Mutations of a minibinder against an aphid SWIM-type domain-containing protein

The target was a SWIM-type domain-containing protein from Macrosiphum euphorbiae, possibly represented here by a single domain.

Target sequence: MDRISLADIYTFCSATPNTRNMVEGENILNSGHLINCGYISKDLKEINILGMCLQTSAIRDKPHNITGSLQLNENGLKVTKISCTCKAGNSQKCKHIVSTLLYLNRNGISSLEPISQTDLKCSWSGHYLDEVKI

Starting binder, 94 residues: QLLRVIAFVLVLFTGQLPVGLFPNPAEARRIAALARAARERARREGRPPRLDPRLFSGREAEAAERVYRIFREGKRERRSLSEVLREARRFLSQ

Predicted starting complex, target first:
């Protein structure tokens, strides 16, 4: 089962279980705010993932996109890079990235599905919901 | 638990599935497929997507109607999806 370990997540995020980004990232995951996670491409050595995570702010409704690359080898699954479109995303340690990594810890990469073009859209507000009218 | 209800309604309104709510990815996909079919039917008919009353029964059907109303009202009121999702979760935790 190809999972990123919790120890590797803590190391990658420069965190402990009680660090704010870890606590908030777990809350994001458990609250259903990670509204998609799949792969863009994969082969025997590398998987490129995409996640979509809701913002918690009422001012901005567009989901954040998380993109990342992980390497598969005999020693397990290693994050090589990951980013988020949020303001903290270049640090590679934001709560949205944490929630994505925690999802990969829980379910592993073997359960991921390919991301389609329709999966790249979230239709909710007037900025990204085109199909539901009240 | 009633998490399937939130997942179905979220996919119905947004096309996206809250993957972290499910311990079983196969169940998540089944819920998403049902909701996506409902969205496609609504698109062909030129109408908003609606709950199919045959998809849920008993307590799930009651919860589905209430959660659907929370999402519908939230969209009409231009609330963020995060706020609406939190309200739906609070309702189900009662």
């Amino acid at each position: 089962m190809d999972r990123i370990s919790l120890a590797d997540i803590y190391t990658f995020c420069s965190a402990t279980p009680n660090t704010r980004n870890m606590v908030e990232g777990e809350n994001i995951l458990n609250s259903g705010h990670l509204i998609n996670c799949g792969y863009i491409s994969k082969d025997l050595k590398e998987i490129n993932i995409l996640g979509m995570c809701l913002q918690t702010s009422a001012i901005r409704d567009k989901p954040h996109n998380i993109t990342g690359s992980l390497q598969l080898n005999e020693n397990g699954l290693k994050v090589t890079k990951i980013s988020c479109t949020c303001k903290a995303g270049n640090s590679q340690k934001c709560k949205h990235i944490v929630s994505t990594l925690l999802y990969l810890n829980r379910n592993g990469i073997s359960s991921l599905e390919p991301i389609s073009q329709t999966d790249l859209k979230c239709s909710w507000s007037g900025h990204y919901l085109d199909e539901v009218k009240i | 638990q009633l998490l399937r209800v939130i997942a179905f309604v979220l996919v119905l309104f947004t096309g996206q599935l809250p993957v972290g709510l499910f311990p079983n990815p196969a169940e998540a996909r089944r819920i998403a497929a049902l909701a996506r079919a409902a969205r496609e039917r609504a698109r062909r008919e030129g109408r908003p997507p609606r709950l199919d009353p045959r998809l849920f029964s008993g307590r799930e059907a009651e919860a589905a109607e209430r959660v659907y109303r929370i999402f519908r009202e939230g969209k009409r009121e231009r609330r963020s999806l995060s706020e609406v999702l939190r309200e739906a979760r609070r309702f189900l935790s009662q």

The site included target residues 30 to 36, where a binder loop made main-chain hydrogen bonds, a patch around target S111 and E113, and a segment running from target D119 to W124. All structures and changes in binding were computed by a model that assessed predicted interfaces, and none was measured. Below, residues belong to the binder unless marked as the target's, and the parent sequence is the best design at that point.

Mutant 1. P49Y replaced a loop proline that had no consistent contact with the target. According to the prediction, the mutant bound less well than the parent sequence and was set aside. The tyrosine lay against target V132, an added contact that did not explain the decline.

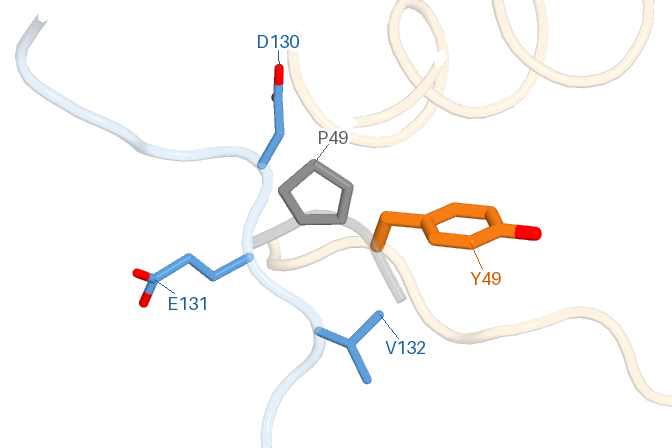
P49Y near target D130, E131 and V132, with the old side chain gray, the new one orange and target residues blue. Throughout, dashed lines are the polar contacts of just the one model drawn; the text goes by what most predictions agree on, which may be fewer bonds.

Mutant 2. R29V replaced a helix 2 arginine that hydrogen-bonded to the backbone of target S111 and lay along target E113, forming a salt bridge with it. The mutant was predicted to perform far worse than the parent sequence, and no reliable binding geometry emerged. Valine has neither the charge nor the side-chain donors for those bonds, which probably accounted for the loss.

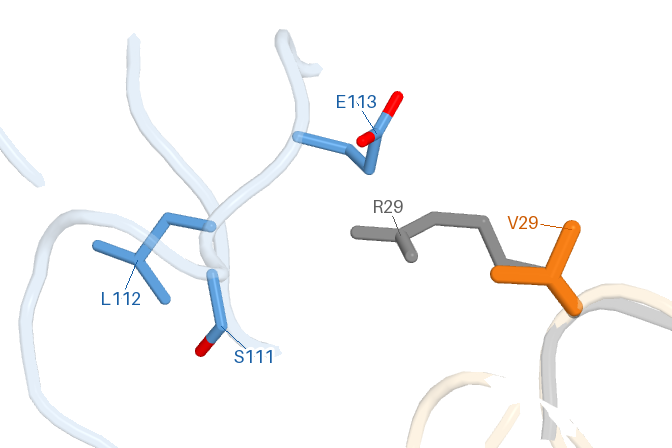
R29V laid onto the parent's pose, with target S111, L112 and E113.

Mutant 3. F13M+L81I changed residues in helices 1 and 4 that both rested against target W124, with L81 also meeting target L54. The modelled complex seemed much more loosely bound than the parent's, and its arrangement was uncertain. Removing an aromatic ring and moving a side-chain branch may have spoiled the fit around the tryptophan, although the two effects could not be separated.

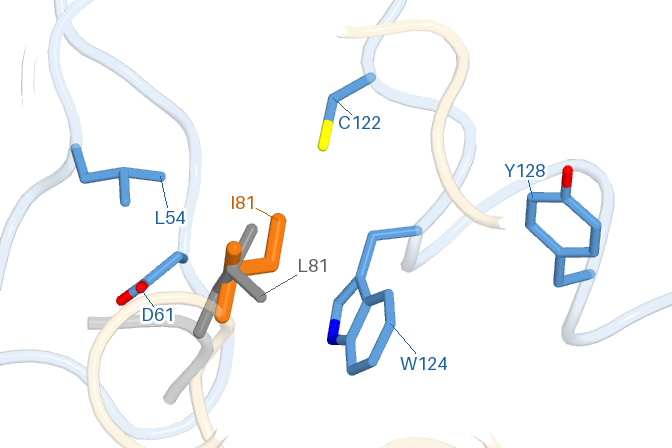
L81I with target L54, C122 and W124.

Mutant 4. P23T replaced a loop proline that only grazed target N107. The prediction had this mutant binding better than the parent sequence, and it became the new parent. Threonine was just as marginal a neighbor of target N107, so local contacts did not explain the gain. Elsewhere, L10 met target I35 and E83 met target A58, perhaps because a less constrained loop let the binder settle differently.

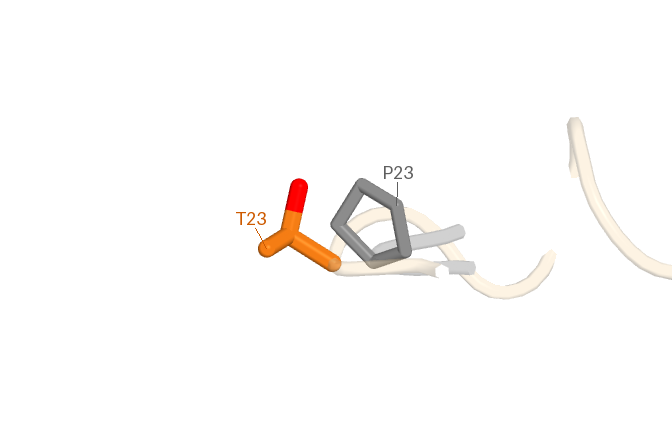
P23T, with no target residue close enough to draw.

Mutant 5. Q16L+L81I altered the leucine beside target L54 and W124, together with a loop glutamine. Q16 had nestled among target I35, M52 and C122, hydrogen-bonding to target N36 and the backbone of target D119 and K121. Predicted performance fell far below that of the parent sequence. I81 kept the leucine's partners, whereas L16 touched only target I35 and C122 and made none of the hydrogen bonds. Loss of the amide was thus the likelier cause, though it was not tested alone.

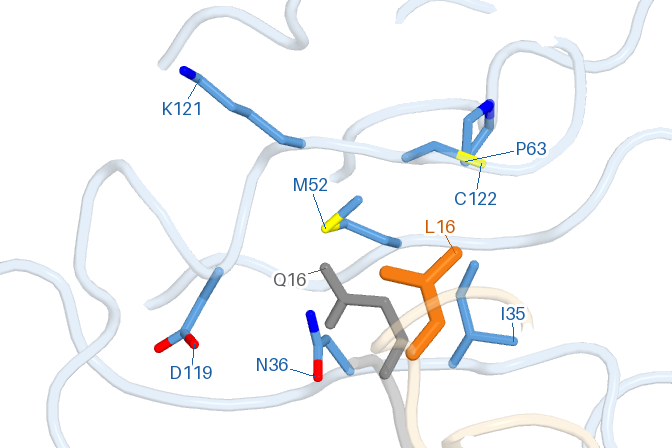
Q16L among target I35, N36, M52, D119, K121 and C122.

Mutant 6. F13W+L81P enlarged one neighbor of target W124 and put proline in place of another, which also touched target L54. The computed complex appeared much looser than the parent's, with no dependable placement of the binder. Proline may have distorted helix 4, the larger ring may have crowded the target tryptophan, or both.

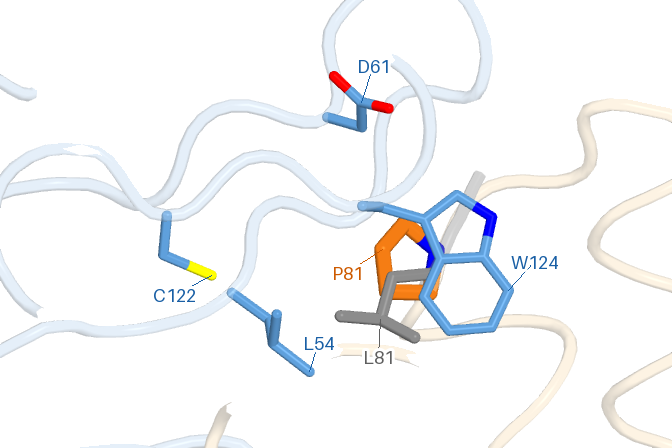
L81P with target L54, D61, C122 and W124.

Mutant 7. V19N+K75Y changed a loop valine that paired with the backbone of target L34 and touched target L34 and Y103, plus a helix 3 lysine lying against target W124 and Y128. The mutant was predicted to bind far worse than the parent sequence and could not be positioned with confidence. A polar amide in a nonpolar contact, or a rigid ring replacing a flexible chain, could each have been responsible.

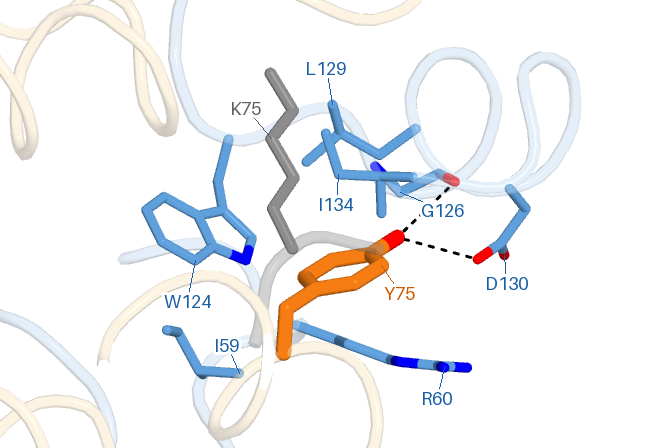
K75Y with target I59, R60, W124 and D130.

Mutant 8. L10F+P25L replaced a helix 1 leucine touching target I35 and a helix 2 proline touching target S111. In the model, the mutant outperformed the parent sequence, and both mutations were carried forward with P23T. F10 stayed against target I35, while L25 only brushed target Y103, N107 and S111. T14 gained a main-chain hydrogen bond with target S123, and R29 regained its bond to the backbone of target S111. The benefit may have come from better seating of these residues, but neither mutation could be credited alone.

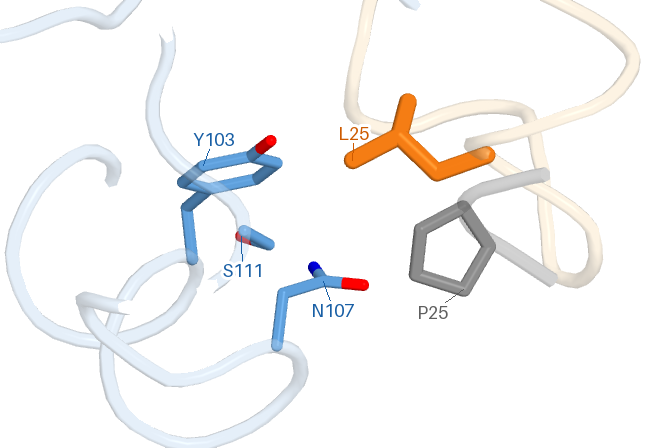
P25L with target Y103, N107 and S111.

Mutant 9. V19M lengthened the loop residue that sat against target L34 and Y103. The predicted complex seemed far more loosely bound than the parent's. Methionine preserved those contacts and the backbone bond to target L34, and also reached target N36, while Q16 lost its packing against target C122. These modest changes did not explain so large a decline, though a compact, beta-branched residue may have supported the extended loop better.

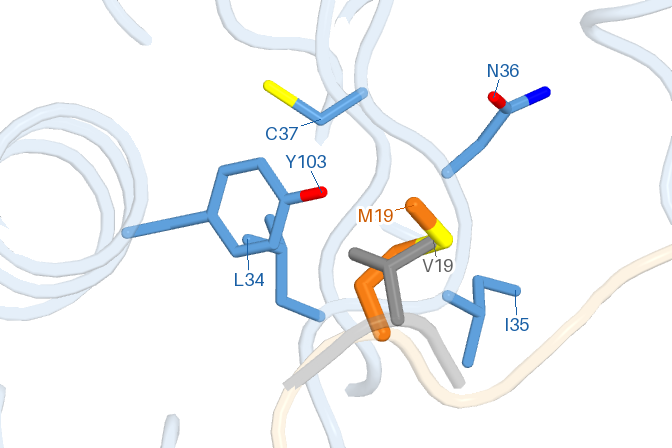
V19M with target L34, N36 and Y103.

Mutant 10. L17P replaced a loop leucine whose main chain hydrogen-bonded to that of target I35. According to the prediction, binding was far weaker than with the parent sequence, and no trustworthy pose was found. Proline lacks a backbone NH and restricts the chain's conformation, either of which could have disrupted pairing with the target.

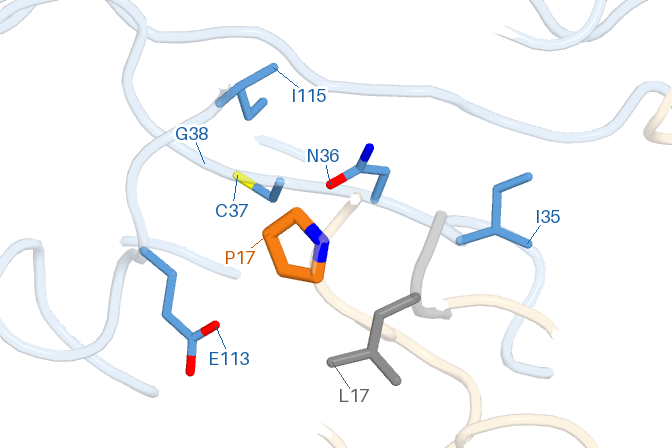
L17P with target I35, N36 and C37.

Mutant 11. L17V+L85N changed the same backbone partner of target I35, along with a helix 4 leucine resting on target G32. The mutant's computed performance was far poorer than the parent's. V17 bonded to the backbone of target N36 instead, N85 bonded to that of target S31, and Q16 lost contact with target M52. Altered loop pairing or the loss of nonpolar cover over target G32 may have outweighed the new bonds.

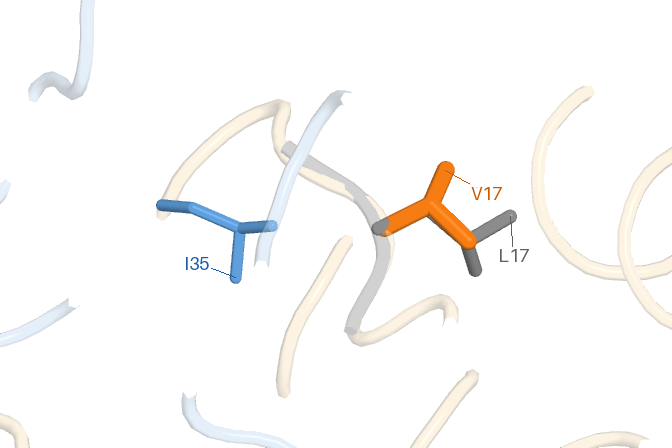
L17V beside target I35.

Mutant 12. R89Q replaced a helix 4 arginine that hydrogen-bonded to the backbone of target N30 and S31. The modelled complex seemed about as tightly bound as before, and the parent sequence was retained. The shorter glutamine merely skimmed those residues, while L21 gained contact with target S31. The arginine's bonds apparently added little, perhaps because water could satisfy the same groups.

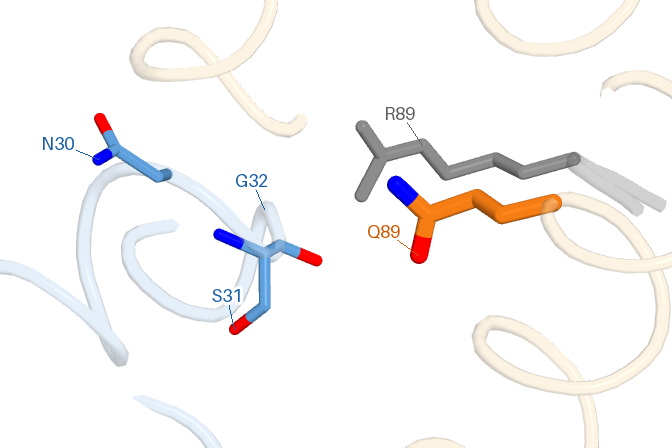
R89Q with target N30, S31 and G32.

Mutant 13. R29S+R36K changed two helix 2 arginines, the first engaging target S111 and E113 and the second scarcely reaching target D119. The mutant was expected to bind far worse than the parent sequence, and its position on the target was unresolved. Since R29V alone had behaved similarly, removal of R29 was a more plausible cause than the charge-preserving R36K.

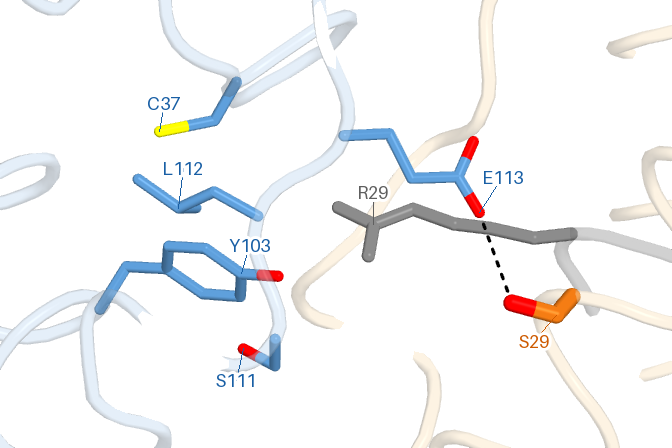
R29S with target S111, L112 and E113.

Mutant 14. R76S+S82T replaced a helix 3 arginine with no lasting target contact and a helix 4 serine that touched and hydrogen-bonded to target H33. The mutant was predicted to perform roughly on par with the parent sequence and was not adopted. T82 lay against target H33 and L54 without the hydrogen bond, S76 remained uninvolved, and R78 was no longer near the like-charged target R60. Small gains and losses may have cancelled.

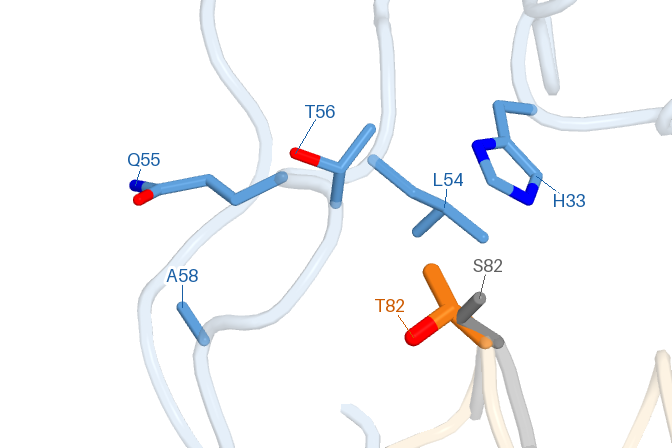
S82T with target H33, L54 and Q55.

Mutant 15. R29F put an aromatic ring in place of the arginine bonded to target S111 and E113. The computed complex seemed much less tightly bound than the parent's. Phenylalanine still lay against target E113, but the salt bridge and hydrogen bond were gone. Taken with the valine and serine mutants, this suggested that the position needed arginine's charge and hydrogen-bond donors, for which bulk was no substitute.

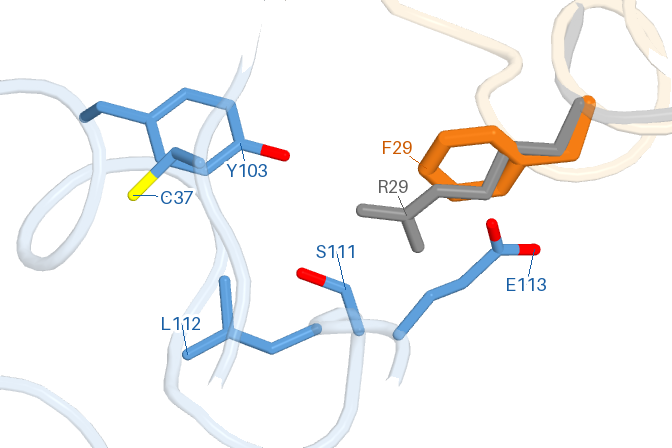
R29F with target Y103, S111 and E113.

Mutant 16. V84F enlarged a helix 4 valine in contact with target W124. The prediction put its binding far below that of the parent sequence and yielded no convincing arrangement of the complex. With F13, F71, K75 and L81 already gathered around the target tryptophan, there was probably no room for another ring.

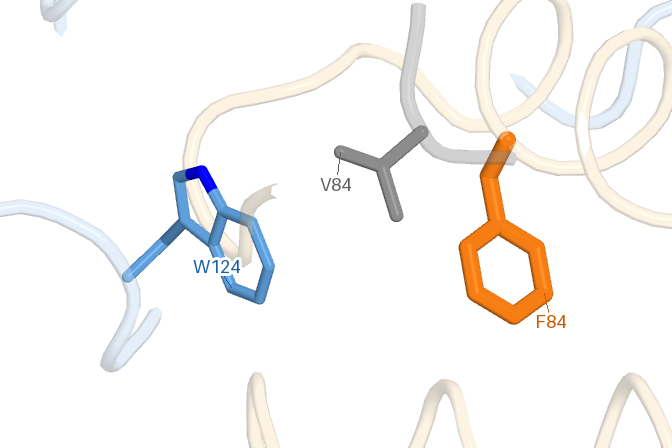
V84F laid onto the parent's pose, with target W124.

Mutant 17. L21V+S82R changed a loop leucine resting on target G32 and the serine bonded to target H33. The mutant was predicted to perform far worse than the parent sequence. V21 met target S31, and R82 kept the bond to target H33 while reaching target T56, but the binder shifted and L17 lost its backbone bond to target I35. That displacement, which either mutation could have caused, probably cost more than the new contacts supplied.

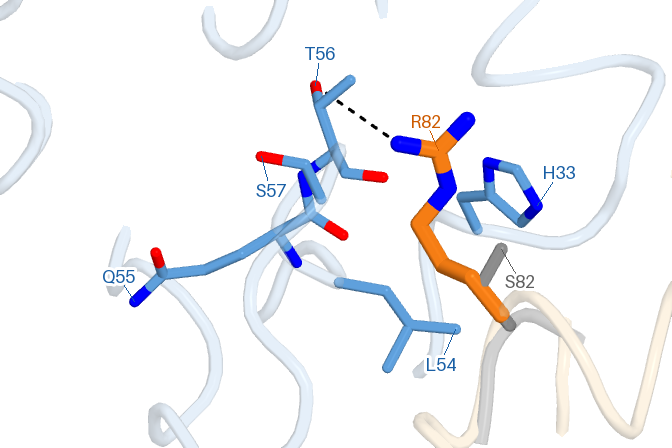
S82R with target H33, L54 and T56.

The best design was mutant 8, which carried L10F+P23T+P25L relative to the start. It was predicted to bind far better than the starting design, and its interface was modelled with confidence.

Final binder: QLLRVIAFVFVLFTGQLPVGLFTNLAEARRIAALARAARERARREGRPPRLDPRLFSGREAEAAERVYRIFREGKRERRSLSEVLREARRFLSQ

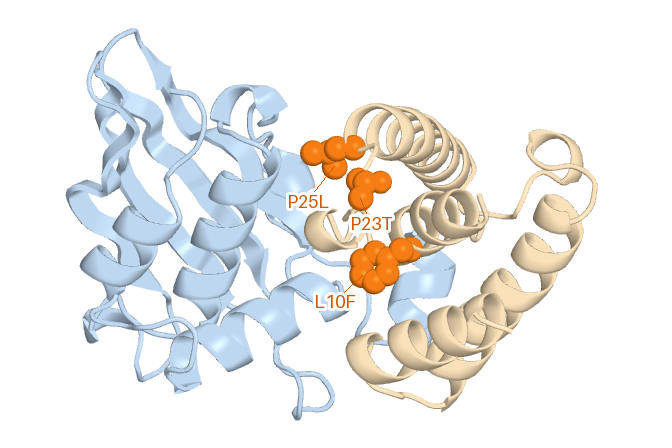
The final complex, with the target pale blue, the binder pale orange and side chains that differ from the start as orange spheres.

The predictions favored a binder that held three parts of this target together. The first was the backbone of target L34 and I35, paired with V19 and L17, while the nearby amide of Q16 linked target N36 to target D119 and K121. The second was target W124, surrounded by F13, F71, K75, L81 and V84, where the existing aromatic and aliphatic side chains were preferred, including a small one at position 84. The third was target S111 and E113, which were best served by a long, positively charged hydrogen-bond donor, R29.

Predicted gains came from outside these anchors, with threonine at position 23 and the combination of phenylalanine at 10 and leucine at 25. R89Q and R76S+S82T were tolerated. The predictions argued against proline at 17, methionine at 19, an uncharged residue at 29, tyrosine at 49 and a bulky ring at 84, and, on the weaker evidence of double mutants, against removing the amide at 16 or reshaping 13 and 81. Added contacts were not enough to improve predicted binding when the loop's pairing or these polar bonds were lost.